User: The target is peptidyl-tRNA hydrolase from Formicidae.

Target sequence: MKCQNKKNGKRRGNNKFKGLNKLLNRKKLKRNSKWEIIYNEQSGKFRFVKKQNKKNVELNEYVFYSVLNTEIVIEFGLAAKTITHGILALHNKLAANQVKNPYIVQWRNSGANIIVLQGYNHRHLKHLEKEAKFTALGRHALYHQRYQNYQMLVLTVFGRKEEIEDIFDGMKRL

Starting minibinder sequence: SDEEEEVFKRDGKWVAVLRFRPVGQSFTLEKAVDTLDQAFDQAGLHTIEANIITEIVRNRAAEQ

Reply: All the structures and binding effects discussed here are predicted by computation, and none is measured.

User: What does glycine in place of Glu55, in the binder's helix, do?

Reply: Predicted affinity decreases. Glu55 only grazes the target's Ile114 and Arg173, yet with glycine the model finds no reliable placement for the binder. Glycine has no side chain and tends to loosen helices, either of which may be the cost. The starting design remains the template, the best design so far and the one that receives the next mutation.

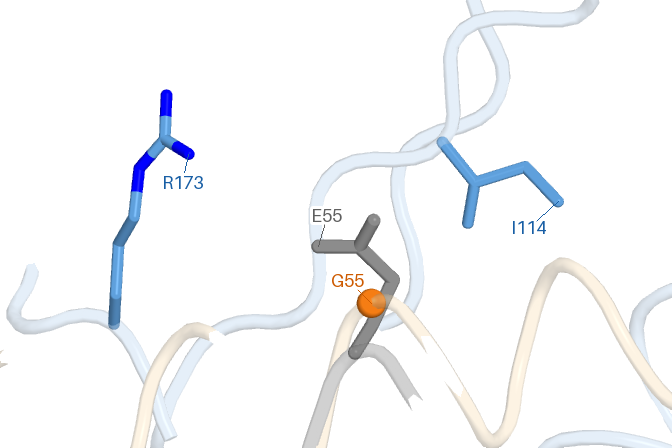
Glycine in place of Glu55, with the old side chain in gray, the new residue in orange and the target's Ile114 and Arg173 in blue. Each close-up shows one of several predicted models, with close polar atoms joined by dashes; some don't hold up in repeat predictions, and the text doesn't count them.

User: What about serine in place of Ile56, next along the helix?

Reply: This candidate underperforms the template in silico. Ile56 rests against the target's Phe76 and Leu174, whereas the serine version has no dependable bound structure. A small polar side chain is probably a poor partner for those two hydrophobic residues.

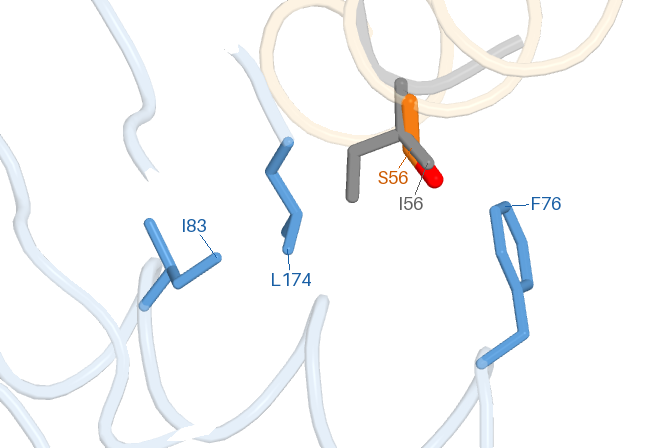
Serine in place of Ile56, overlaid on the template's pose, beside the target's Phe76, Ile83 and Leu174.

User: And aspartate in place of Arg10, in the binder's first strand?

Reply: By the model, the binder is less likely to bind. Arg10 has no lasting contact with the target, and the candidate's position is uncertain, so the contacts do not explain why this charge reversal hurts.

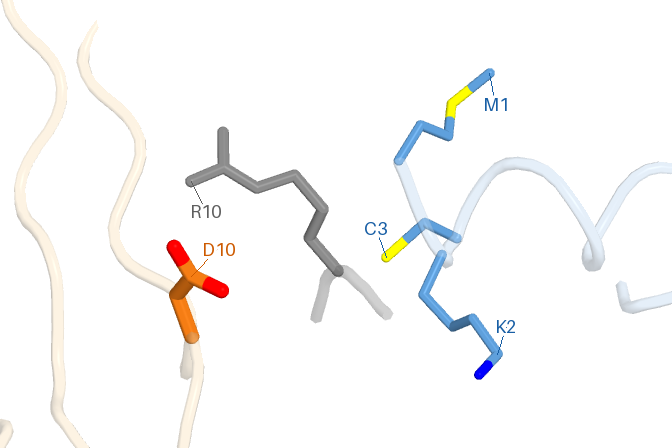
Aspartate in place of Arg10, overlaid on the template's pose, with the target's Met1, Lys2 and Cys3.

User: How does tryptophan in place of Asp11, in a binder loop, fare?

Reply: It underperforms in silico. Asp11 has no regular partner on the target, and with tryptophan the complex cannot be modelled with confidence. Aspartate often suits tight turns, so the loop's shape may suffer, but no contact accounts for the result.

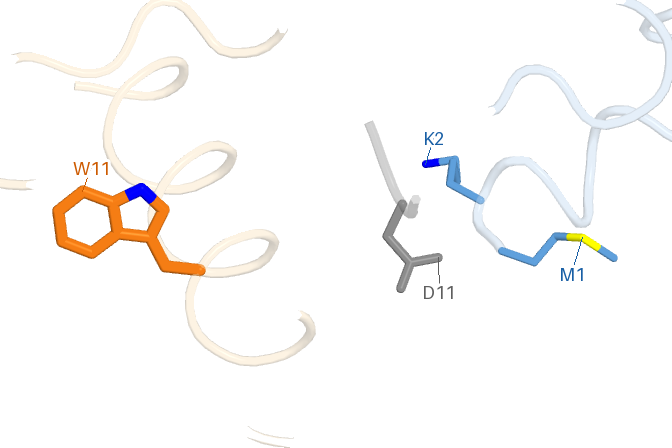
Tryptophan in place of Asp11, overlaid on the template's pose, with the target's Met1 and Lys2.

User: What happens with leucine in place of Trp14, in the binder's second strand?

Reply: The modelled interface deteriorates. Trp14 lies against Phe46 on a target strand, while the leucine candidate settles into no clear arrangement. Leucine is hydrophobic too, which suggests that the size or flat aromatic face of tryptophan matters here.

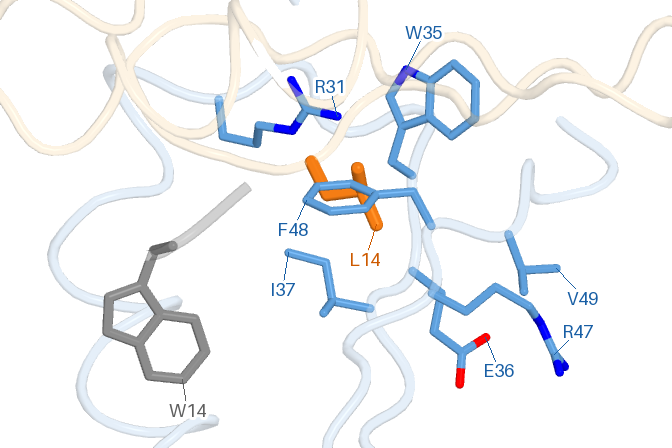
Leucine in place of Trp14, overlaid on the template's pose, with target residues including Trp35, Ile37 and Phe48.

User: And methionine in place of Lys9, back in the first strand?

Reply: Predicted affinity is about the same. Neither side chain keeps in contact with the target, so the positive charge here appears dispensable. The template is still the starting design.

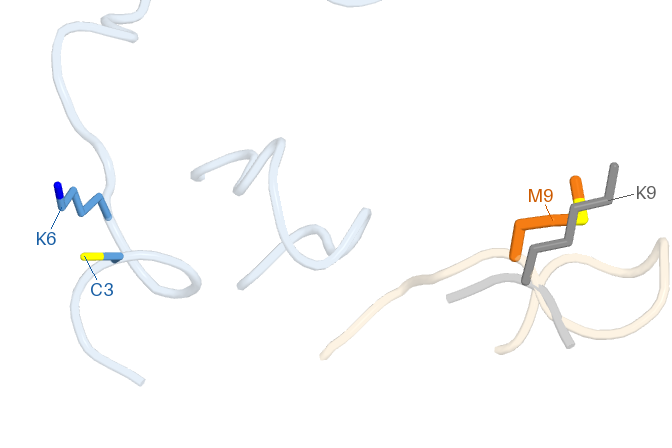
Methionine in place of Lys9, shown with the target's Cys3 and Lys6.

User: What does valine in place of Ile52, in the binder's helix, do?

Reply: The modelled interface improves greatly, and this candidate becomes the template. Ile52 touches the target's Ile83, Thr84, Ile87 and Ile114, while valine, one carbon smaller, nestles against Ala80 and Ile83 on a target helix. Elsewhere, binder Phe40 gains contact with target Lys27, and binder Ile48 with target Ile87. A plausible reading is that space is tight and the smaller hydrophobic side chain lets the two helices sit together more comfortably.

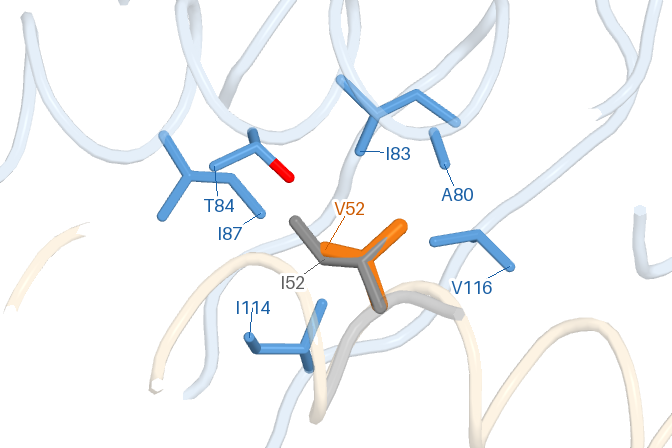
Valine in place of Ile52, among the target's Ala80, Ile83, Thr84, Ile87, Ile114 and Val116.

User: What about histidine in place of that Val52?

Reply: Predicted affinity decreases sharply. Valine's fit against the target's Ala80 and Ile83 gives way to a complex with no trustworthy structure. Histidine is both larger and more polar, which probably suits this small hydrophobic site badly.

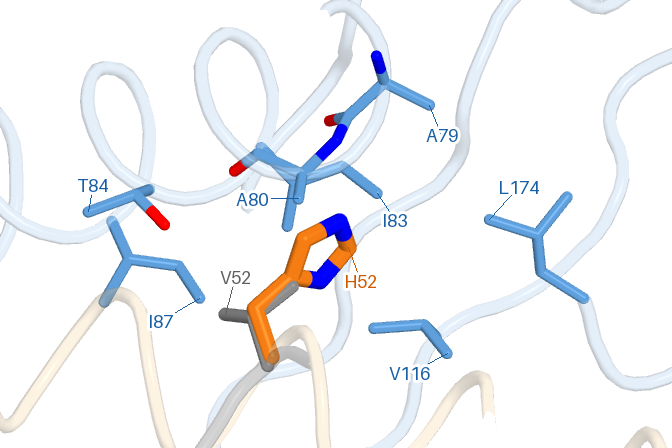
Histidine in place of Val52, overlaid on the template's pose, with target residues including Ala80, Ile83 and Thr84.

User: How does valine in place of Ile56, one helical turn along, compare?

Reply: It underperforms the template by a wide margin in silico. Valine still touches the target's Phe76 and Leu174, as isoleucine does, so the contacts alone do not explain the drop. The shorter side chain may fill the space less completely, an idea that also fits the serine result. Ile56 stays.

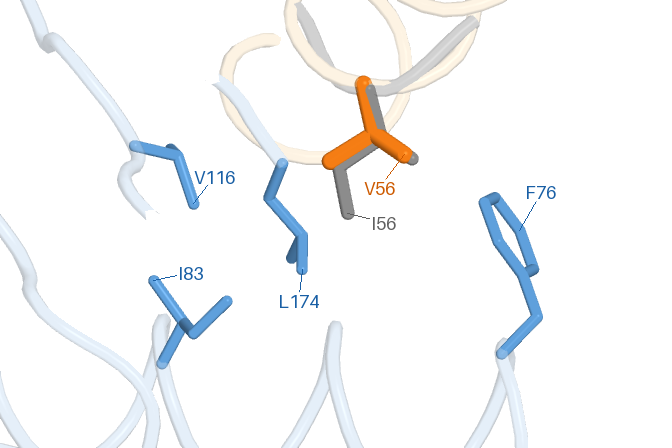
Valine in place of Ile56, beside the target's Phe76, Ile83, Val116 and Leu174.

User: And aspartate in place of the binder's Glu55?

Reply: This candidate is less likely to bind, by the model. In the current template, Glu55 leans on the target's Val116. Aspartate keeps that contact and adds a hydrogen bond to the Val116 backbone and a salt bridge with target Arg173, while binder Arg60 gains a hydrogen bond to the backbone of target Leu174.

At the other end of the helix, however, binder Leu36 loses target Leu23, and binder Phe40 trades target Leu24 and Lys27 for Leu20. The shorter side chain may shift the binder, gaining local polar contacts at the expense of distant packing.

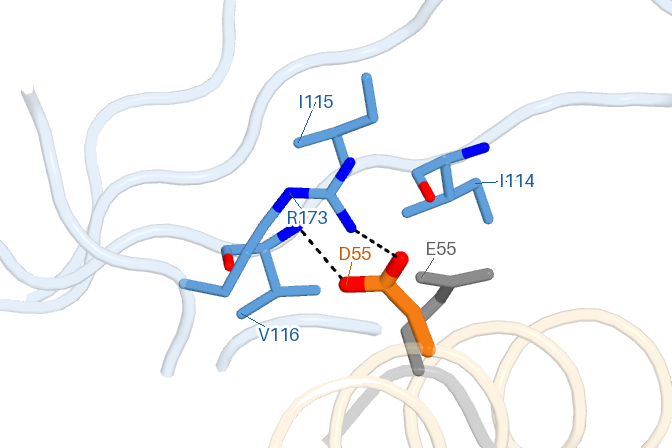
Aspartate in place of Glu55, with the target's Ile114, Ile115, Val116 and Arg173.

User: What comes of phenylalanine in place of the binder's Val52?

Reply: The modelled interface deteriorates severely. Where valine tucks against the target's Ala80 and Ile83, phenylalanine leaves the binder without a convincing placement. Since isoleucine, histidine and phenylalanine all trail valine, size looks like the main constraint.

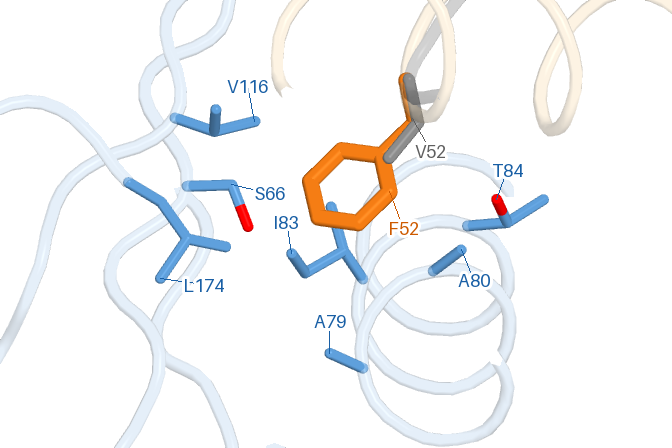
Phenylalanine in place of Val52, overlaid on the template's pose, with target residues including Ala79, Ala80 and Ile83.

User: And tryptophan in place of Asp37, early in the binder's helix?

Reply: By the model, the binder is far less likely to bind. Asp37 touches the target's Leu23 and forms salt bridges with its Arg26 and Lys27. The tryptophan candidate has no reliable bound structure. A neutral ring cannot make those salt bridges, and their loss, the added bulk or both may be responsible.

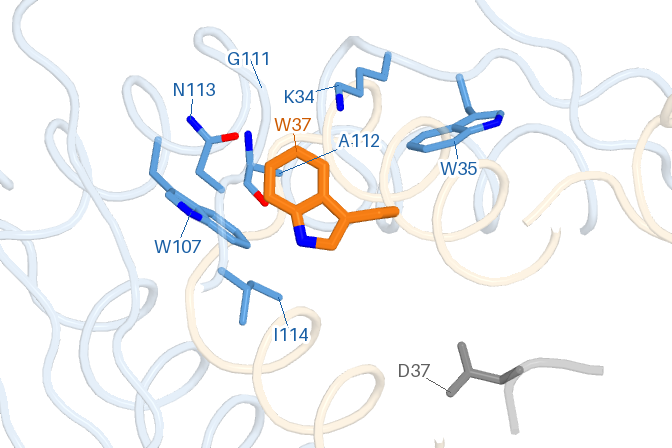
Tryptophan in place of Asp37, overlaid on the template's pose, with target residues including Lys34, Trp35 and Trp107.

User: What does arginine in place of Glu63, near the binder's C-terminus, do?

Reply: Predicted affinity increases, and the mutation joins Val52 in the template. Glu63 has no persistent target contact, whereas arginine hydrogen-bonds to the backbone of the target's Arg173 and Leu174. Binder Trp14 also gains contact with target Phe17, and binder Thr47 a hydrogen bond to target Arg31. Leu174 ends the target chain as modelled, so removing a negative charge near its terminal carboxylate may be part of the benefit.

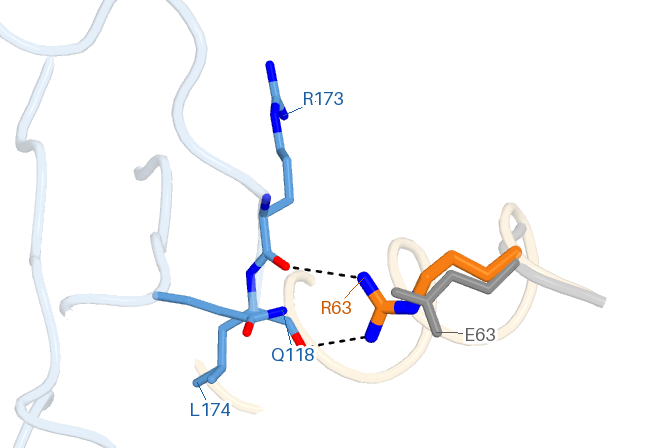
Arginine in place of Glu63, with the target's Gln118, Arg173 and Leu174.

User: How about lysine in place of the binder's Glu55?

Reply: The candidate is roughly level with the template in silico, so Glu55 stays. Glutamate's contact with target Val116 and its salt bridge to target Arg173 give way to a hydrogen bond from lysine to target Asn113. Binder Asn51 also gains a hydrogen bond to the backbone of target Ala112 and contact with target Ile114, which may compensate. Given the glycine and aspartate results on earlier templates, length seems to matter more than charge here.

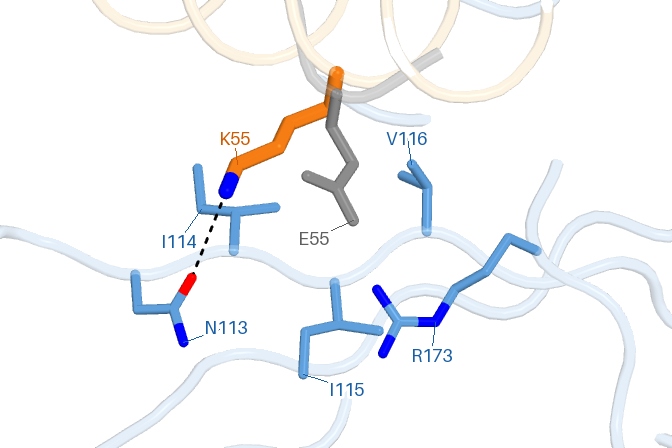
Lysine in place of Glu55, with target residues including Asn113, Val116 and Arg173.

User: What happens with valine in place of Leu45, midway along the binder's helix?

Reply: It outperforms the template in silico and is carried forward. Both leucine and valine sit against the target's Leu88, and elsewhere binder Trp14 and Leu36 lose contact with target Phe17. The contacts therefore offer no clear reason for the gain, although a more compact side chain may fit better.

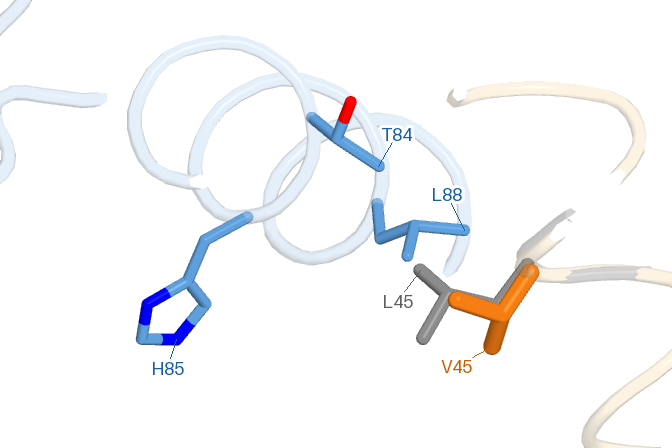
Valine in place of Leu45, beside the target's Thr84, His85 and Leu88.

User: And glutamine in place of the binder's Arg63?

Reply: Predicted affinity is essentially unchanged, and the template keeps arginine. Glutamine only brushes the target's Arg173, giving up the hydrogen bonds to the backbone of that residue and Leu174. Those bonds thus appear optional, and the earlier gain may owe more to removing glutamate than to adding arginine.

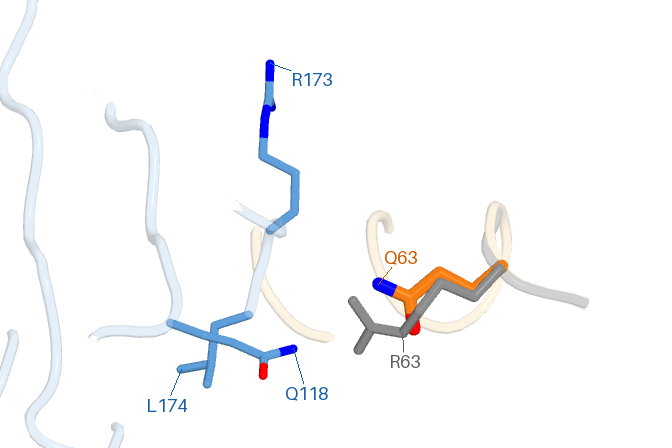
Glutamine in place of Arg63, with the target's Gln118, Arg173 and Leu174.

User: What about glutamine in place of Glu49, also in the binder's helix?

Reply: The modelled interface deteriorates. Both side chains touch the target's Thr84, but only glutamate forms a salt bridge with its Lys81. Because the two are nearly the same size and shape, the lost charge is the likely cause.

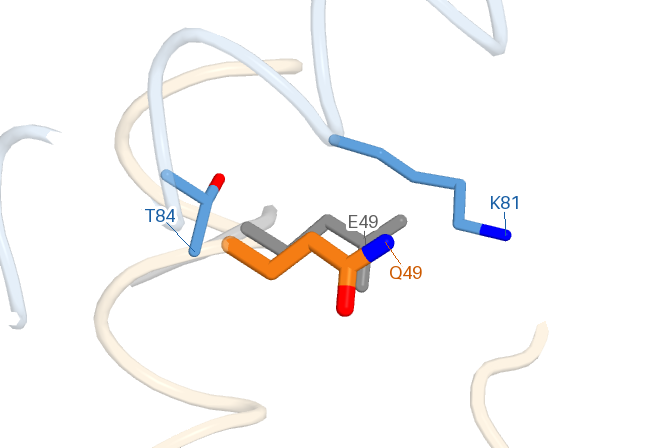
Glutamine in place of Glu49, beside the target's Lys81 and Thr84.

User: How does aspartate in place of Ile53, on the same helix, fare?

Reply: Predicted affinity decreases steeply, so Ile53 stays. Isoleucine covers the target's Phe76 and Ala80, and with aspartate the model cannot place the binder with any certainty. Burying a charge against these nonpolar residues would probably be costly, as neither side chain can replace the water it sheds.

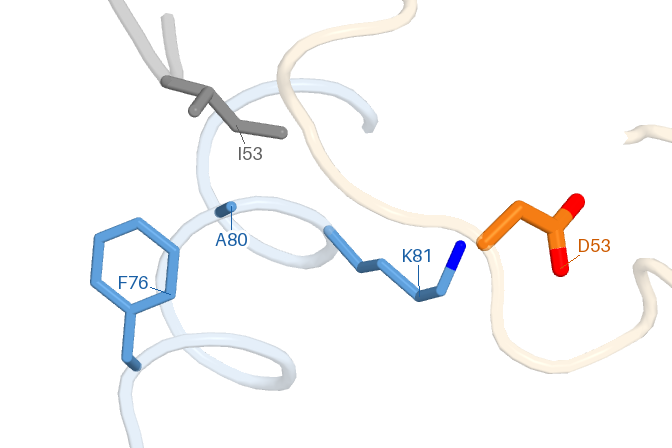
Aspartate in place of Ile53, overlaid on the template's pose, with the target's Phe76, Ala80 and Lys81.

User: Which design comes out best overall?

Reply: The best has valine in place of Leu45, valine in place of Ile52 and arginine in place of Glu63. By the model, it is far more likely to bind than the starting design, and its interface is predicted with confidence.

Final sequence: SDEEEEVFKRDGKWVAVLRFRPVGQSFTLEKAVDTLDQAFDQAGVHTIEANVITEIVRNRAARQ

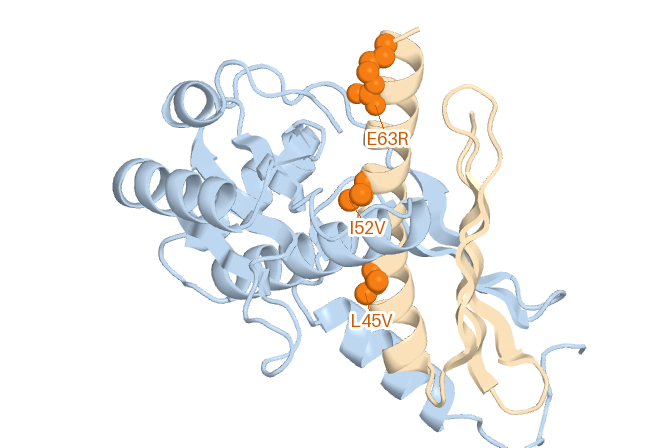
The whole final complex, with the target in pale blue, the binder in pale orange and the side chains that differ from the start as orange spheres.

User: What does this target want from a binder?

Reply: The predictions favor a helix whose hydrophobic face is closely sized to the target surface from Phe76 to Leu88. On the binder, that means valine at 45 and especially 52, with isoleucine at 53 and 56 against target Phe76. Around this core, they favor acidic residues at binder positions 49 and 37, near target Lys81 and Lys27 respectively, a long side chain of either charge at 55, and arginine or glutamine at 63.

The modelled binder also pairs its first strand with a target strand, through backbone hydrogen bonds from Glu5 and Val7 to target Phe48 and Phe46, and binder Phe40 rests on both rings. No candidate tests those three binder positions, but at position 14, which also meets target Phe46, tryptophan is preferred to leucine.

The predictions disfavor bulk at binder positions 52 and 37, a shorter side chain at 55 or 56, aspartate at 53 and loss of the charge at 49. They also disfavor aspartate at 10 and tryptophan at 11, even though the original residues there make no lasting contact with the target.